# A nanobody against a VRR-NUC domain-containing protein

The chemical problem at this site was to cover greasy side chains without stranding the polar groups among them. The target, a VRR-NUC domain-containing protein from Pseudomonadota, presented a surface of helices and loops where leucine, isoleucine and valine lay beside amides, lysines and exposed backbone. All structures and binding outcomes here were computed, not measured.

Target sequence: MENIVKLIEQTAVPGTVIPKPKARGDFIVKGWGRRRGERALVYKIPNHNDERKPYEKGITESEWVAAHNRLNEAGDVTREWFRCALTQCNAEGSCNFTTIGGVFELLGAARYAERGTYVKV

Starting nanobody: QVQLQESGGGLVQAGGSLRLSCAASGRIGILNLMGWYRQAPGKERELVATITLPGYTNYADSVRGRFTIARDNAKNTVYLQMNSLNPEDTAVYYCNAVRFDFDTGPLDDYWGQGTQVTVSS

Here is the predicted structure of the unmutated complex.
Amino acid sequence: MENIVKLIEQTAVPGTVIPKPKARGDFIVKGWGRRRGERALVYKIPNHNDERKPYEKGITESEWVAAHNRLNEAGDVTREWFRCALTQCNAEGSCNFTTIGGVFELLGAARYAERGTYVKV
Amino acid sequence: QVQLQESGGGLVQAGGSLRLSCAASGRIGILNLMGWYRQAPGKERELVATITLPGYTNYADSVRGRFTIARDNAKNTVYLQMNSLNPEDTAVYYCNAVRFDFDTGPLDDYWGQGTQVTVSS
Repeated sequence: MENIVKLIEQTAVPGTVIPKPKARGDFIVKGWGRRRGERALVYKIPNHNDERKPYEKGITESEWVAAHNRLNEAGDVTREWFRCALTQCNAEGSCNFTTIGGVFELLGAARYAERGTYVKV
Repeated sequence: QVQLQESGGGLVQAGGSLRLSCAASGRIGILNLMGWYRQAPGKERELVATITLPGYTNYADSVRGRFTIARDNAKNTVYLQMNSLNPEDTAVYYCNAVRFDFDTGPLDDYWGQGTQVTVSS
């Protein structure tokens, strides 16, 4: 297991509220599940039509590693990079971009700079 | 290496309070995550609370609202204020710190020796 994934597992425990720049309601870590054939961090998204049935999305271990590598190599993660590099992640849900950024903020690895951009701290 | 030293444990009556401290020393660097775990006799070690470098906190459900975690980054010290203690809180409490180098990727996981907290009825 990659060290960035170990840190995420220790930090983003079930019940963790994920920082989001402009979210109605809380995006909350559910735990580890499976997406795209891998272990994935799964989180709950407010369903304003039925609060008993939150939406769920997930970001895989390899997608976390790719985002971490991007942050180190480029100094940021951007929505444009996310759409082009993590196409399956984006197809599951575009909110996965701000979940990646929000978790990196939890870790102290990145900070929200502007719409579509998290910069390395 | 990082050394963790806990203090503040002891015997307390139910309903009482204790404040645990854990100071990090040595080649500290940046401690991305600090926290408290506890282990009661015959049980597995369980998470109590964590706090990230930017200050994001998590709590076990059993302690939420009663315990407060805080850190002083200048002193590399983490605190656990434990209020409204009950006998089920009796355990050895362990300080934990995680150092992660986002640039190079090493992750180091450090543990204190533990401090006993005993809550009498």

Residues are numbered sequentially along each chain, not by an antibody scheme. Substitutions always refer to the binder, whose binding loops are CDR1, CDR2 and CDR3. Each mutant was compared with its parent, the best design up to that point.

1. Following Y56H and F100G, the binder was predicted to bind far less tightly. In the parent, Y56 in CDR2 lay against target P19 and L106, and F100 in CDR3 covered target N3, I4, L7 and H68. The mutant had no reliable pose. Shrinking one ring and deleting the other probably removed too much nonpolar surface.

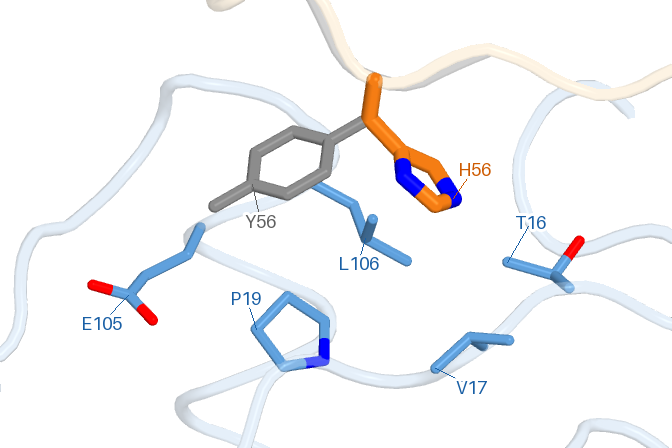
Y56H overlaid on the parent's pose near target P19 and L106, with the old side chain gray, the new one orange and target residues blue. Here and below, any dashes link polar atoms that lie close in one sampled model; the description keeps to bonds found in a majority of the models.

2. With Y56W and N58H in CDR2, the modelled interface was worse than the parent's. Tryptophan kept the packing on target P19 and L106. Histidine touched target V13 and G15 but lost asparagine's hydrogen bonds to target T16 and the T11 backbone, a plausible cost. Binder F102 also lost contact with target I4.

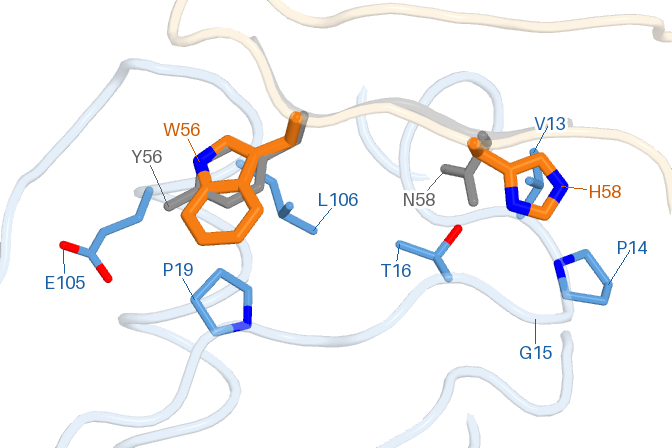
N58H and Y56W beside target V13, G15, T16, P19 and L106.

3. T52V with D109T was predicted to be strongly destabilizing for binding. T52 in CDR2 had packed on target L106 and hydrogen-bonded to its backbone, whereas D109 in CDR3 only grazed target Q10. Valine resembles threonine in shape but lacks the hydroxyl, which may explain the loss, although no dependable pose emerged to test this.

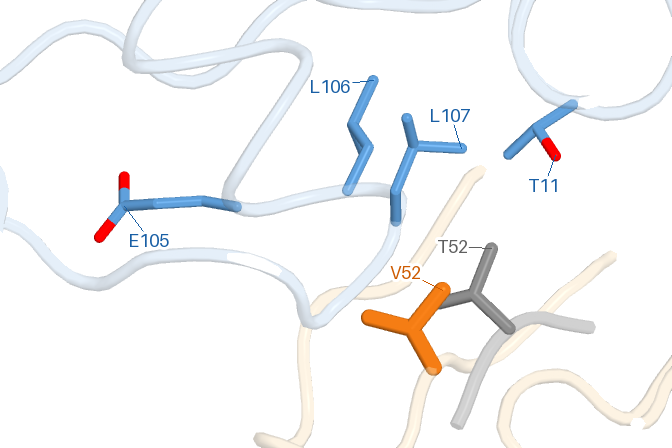
T52V beside target T11, E105, L106 and L107.

4. The binder bearing L33I and P54G was expected to stick far worse than the parent. L33 in CDR1 had rested on target Q10 and T11, and P54 in CDR2 on target G108. The mutant could not be placed confidently. Isoleucine branches closer to the backbone and glycine loosens a loop, so either could have spoiled the fit.

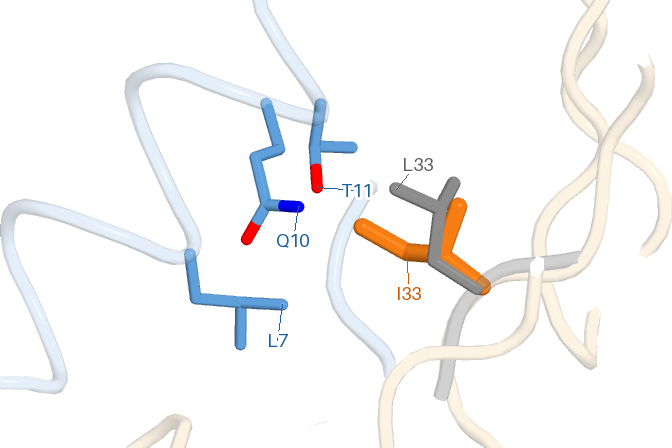
L33I overlaid on the parent's pose near target L7, Q10 and T11.

5. Following L31M and L53A, the binder was predicted to bind more tightly, and this mutant became the parent. Neither position, in CDR1 and CDR2 respectively, touched the target steadily before or after. The contacts therefore did not explain the gain, though an effect on loop shape was conceivable.

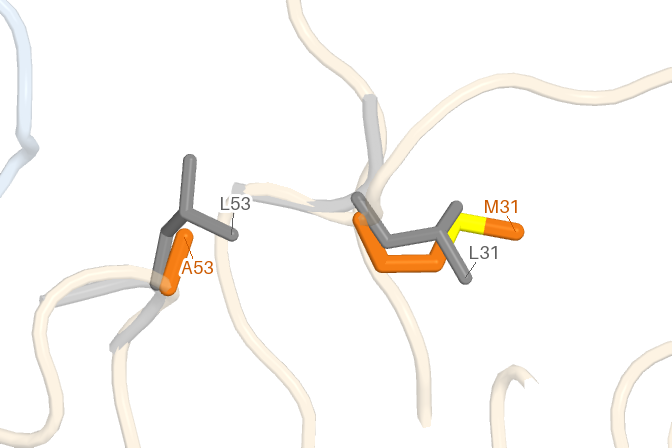
L31M and L53A, with no target residue near enough to draw.

6. With N32T and D109N, the modelled interface improved on the parent's, and both were carried forward. In CDR1, N32 had only brushed target L7 and L107, whereas T32 packed on that L7, perhaps through its methyl group. Position 109 hydrogen-bonded to target Q10 both before and after losing its charge. Binder N96 gained a hydrogen bond to the same glutamine, while binder F102 lost contact with target G108.

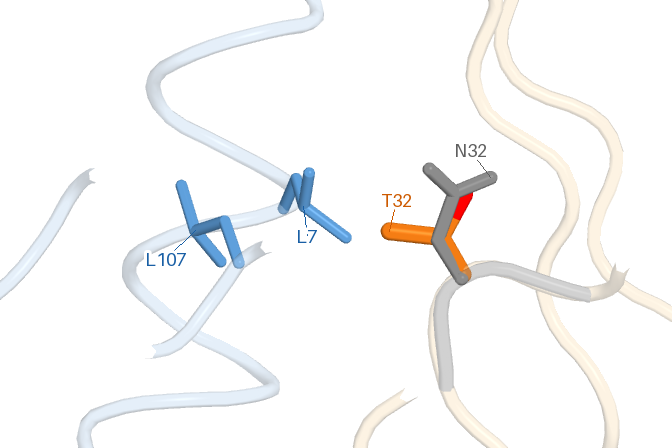
N32T beside target L7 and L107.

7. T32V, P54T and D103S together were predicted to destabilize binding. Valine kept the contact with target L7. Proline had packed on target L107 and G108, but threonine merely skimmed target E105, L106 and G108. In CDR3, the salt bridge from D103 to target K120 became a hydrogen bond from serine. Looser packing and the lost charge pair were both plausible causes.

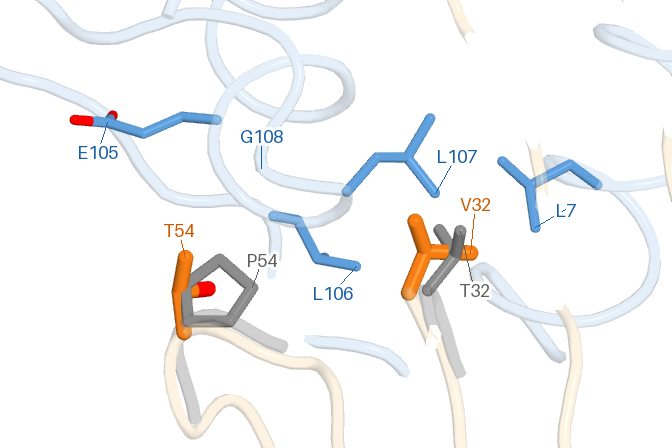
P54T and T32V beside target L7, E105, L106, L107 and G108.

8. The binder bearing Y56E, V98H and P106A was expected to stick far worse than the parent. No trustworthy pose was found. In CDR3, V98 had only grazed target L7 and Q10, and P106 target N3. The likeliest culprit was Y56E, which put a carboxylate where an aromatic ring had covered nonpolar target P19 and L106.

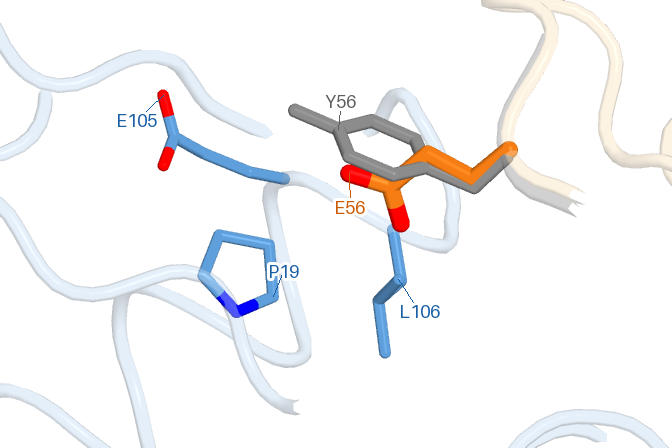
Y56E overlaid on the parent's pose near target P19, E105 and L106.

9. Following V98I, F100H and L107F in CDR3, the binder was predicted to bind far less tightly. I98 packed on target Q10, and F107 kept leucine's contacts with target N3, K6 and L7. H100 still touched target N3 and L7 but lost I4 and H68, suggesting that the smaller, more polar ring filled this spot poorly. Binder F102 picked up target I4, and binder N109 lost its hydrogen bond to target Q10.

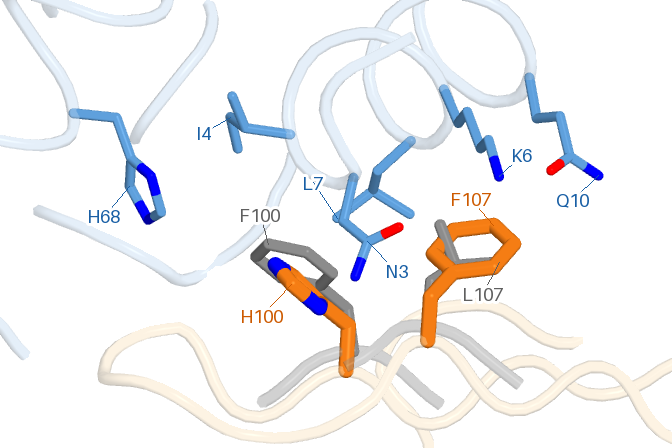
F100H and L107F beside target N3, I4, K6, L7, Q10 and H68.

10. With Y56P, N58S and F100Y, the modelled interface was far worse than the parent's. Without a reliable pose, the causes could only be guessed. Proline removed the ring over target P19 and L106, serine may have been too short to bond with target T11 and T16, and tyrosine brought a hydroxyl toward the patch around target I4 and L7.

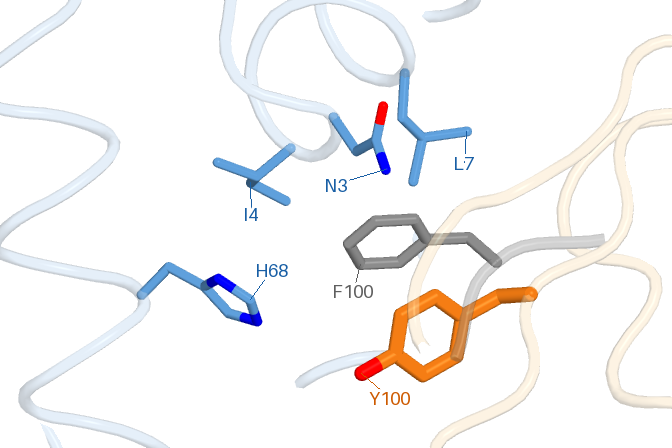
F100Y overlaid on the parent's pose near target N3, I4, L7 and H68.

11. F100N with D103L was predicted to be strongly destabilizing for binding. Asparagine kept only a glancing contact with target L7, and leucine, unable to pair with target K120, made no steady contact. Binder F102 lost its backbone hydrogen bonds to target H68 and N72, and binder P54 left target L107. The damage thus seemed to spread beyond the substituted residues.

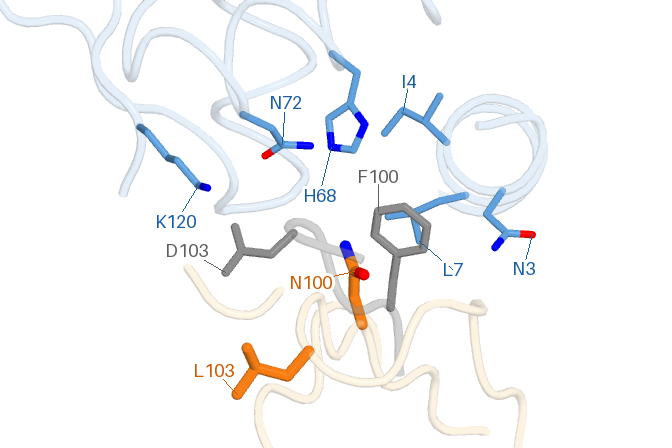
F100N and D103L beside target N3, I4, L7, H68, N72 and K120.

12. The binder bearing P54T and D103N was expected to stick worse than the parent. As in mutant 7, threonine gave up proline's packing on target L107 and G108, and a hydrogen bond replaced the salt bridge to target K120. Asparagine has nearly aspartate's shape, which hinted that charge mattered, but P54T accompanied both mutants and could have explained either result.

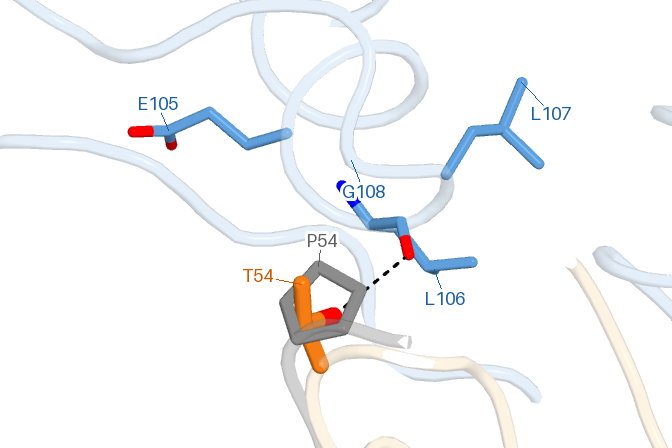
P54T beside target E105, L106, L107 and G108.

13. Following L33P and F100L, the binder was predicted to bind far less tightly. It had no convincing pose. Proline may have distorted the backbone where L33 had met target Q10 and T11. Leucine kept position 100 hydrophobic but lacked the broad, flat face that had reached from target N3 to H68.

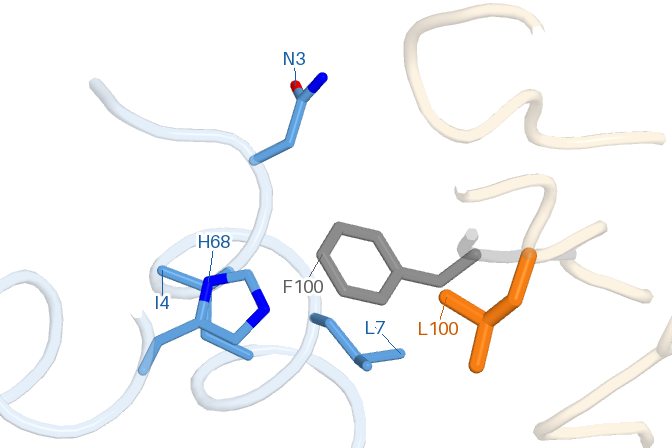
F100L overlaid on the parent's pose near target N3, I4, L7 and H68.

14. With G105N, P106V and L107F in CDR3, the modelled interface was better, and this mutant became the parent. Position 105 kept its backbone hydrogen bond to target N3, position 106 still grazed that residue, and F107 covered target N3, K6 and L7 as leucine had. Binder F102 gained target I4, while binder N109 lost its bond to target Q10. These small shifts did not clearly explain the gain. However, L107F was evidently tolerable here, which made F100H the stronger suspect in mutant 9.

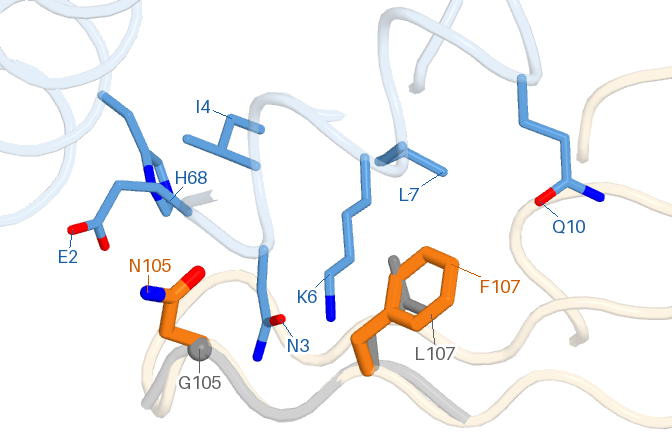
L107F and G105N beside target E2, N3, I4, K6, L7, Q10 and H68.

15. F102L with N109S was predicted to be strongly destabilizing for binding. In CDR3, F102 had packed on target I4, L7, L107 and A109, with its backbone hydrogen-bonded to target H68 and N72. Binder N109 had only brushed target Q10. No reliable pose remained, and losing the large ring was the more obvious suspect.

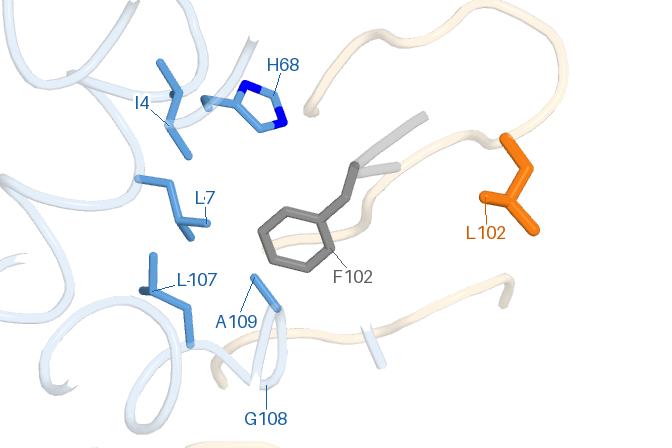
F102L overlaid on the parent's pose near target I4, L7, H68, L107, G108 and A109.

16. The binder bearing T32F and F100M was expected to stick far worse than the parent. F32 still packed on target L7, but M100, like histidine earlier, held target N3 and L7 while losing I4 and H68. Binder F102 now packed on target H68, giving up target L107 and its backbone bonds to H68 and N72. Binder N109 regained its bond to target Q10. Either the flexible methionine or the bulky F32 could have unsettled CDR3.

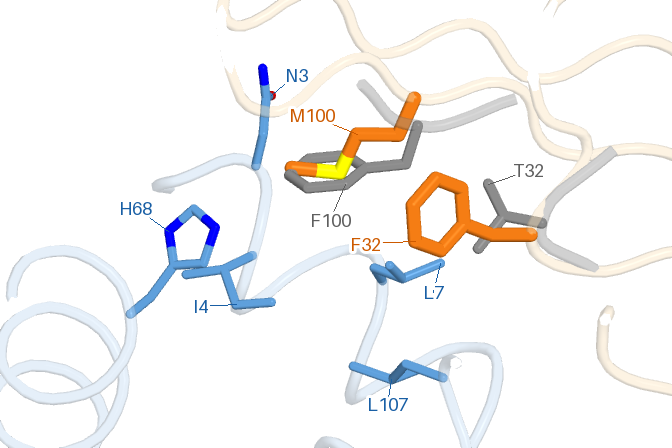
F100M and T32F beside target N3, I4, L7, H68 and L107.

17. Following P54N and Y56N, the binder was predicted to bind far less tightly. The mutant could not be positioned reliably. Two polar amides replaced the rings that had rested on target G108, P19 and L106, probably depriving CDR2 of much of its nonpolar grip.

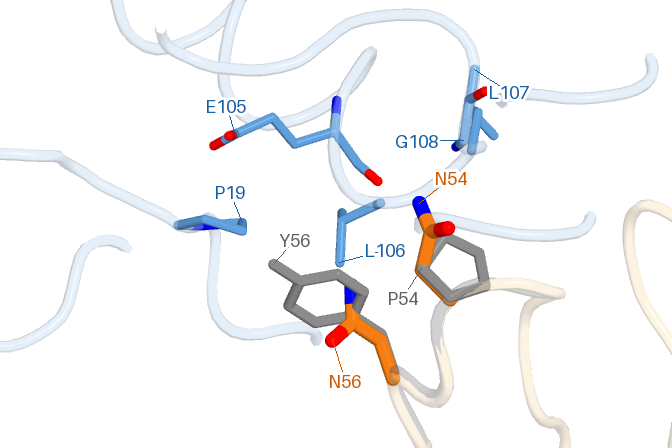
P54N and Y56N overlaid on the parent's pose near target P19, E105, L106, L107 and G108.

18. With F102L, D103S and F107Y, the modelled interface was worse than the parent's. L102 packed on target H68 and L71 instead of I4, L7, L107 and A109, and kept only the backbone bond to H68. Serine again traded the salt bridge to target K120 for a hydrogen bond. Y107 kept its packing and added a hydrogen bond to target Q10, apparently too little to compensate. Since this mutant had a pose, F102L did not inevitably cause the collapse seen in mutant 15.

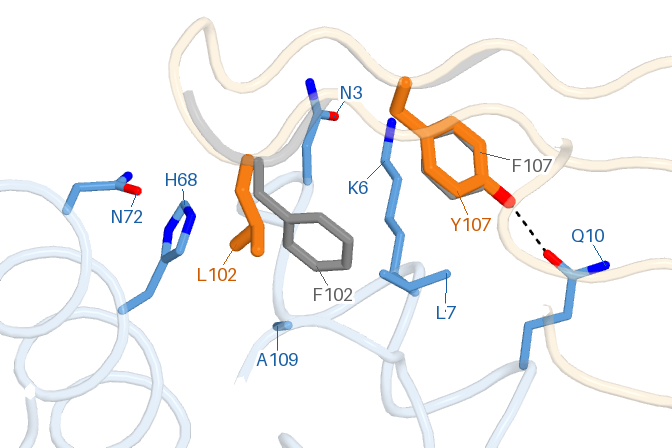
F102L and F107Y beside target N3, K6, L7, Q10, H68, N72 and A109.

The best design overall was mutant 14, carrying L31M, N32T, L53A, G105N, P106V, L107F and D109N. It had a confidently modelled interface and was predicted to bind far better than the starting nanobody.

Final nanobody: QVQLQESGGGLVQAGGSLRLSCAASGRIGIMTLMGWYRQAPGKERELVATITAPGYTNYADSVRGRFTIARDNAKNTVYLQMNSLNPEDTAVYYCNAVRFDFDTNVFDNYWGQGTQVTVSS

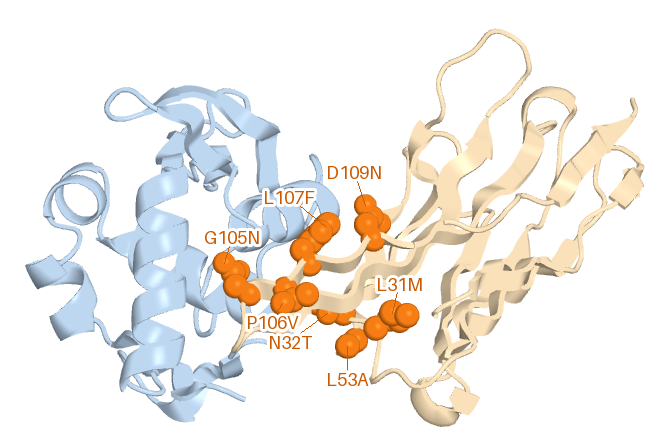
The final complex, with the target pale blue, the binder pale orange and side chains that differ from the start as orange spheres.

The predictions favored a binder that covered the target's helical patch around I4 and L7 with phenylalanines at 100 and 102, supported by threonine at 32 and a hydrophobic side chain at 107. Around that core they favored aspartate at 103 opposite target K120, and backbone hydrogen bonds from 102 to target H68 and N72 and from 105 to target N3. In CDR2, the favored set was P54 against target G108, Y56 over target P19 and L106, and the hydrogen-bonding T52 and N58. Binder L33 and N96 engaged target Q10, and framework L47 rested on target V13.

Every mutant that replaced F100, F102, Y56, P54 or D103 was predicted to bind worse, as were those altering L33, T52 or N58. The predictions therefore argued against shrinking the aromatic rings or making them more polar, neutralizing position 103, or removing CDR2's hydrogen bonds. Substitutions always came in groups, so these preferences remained inferences. The predicted gains came from changes around the edges that left the central contacts in place.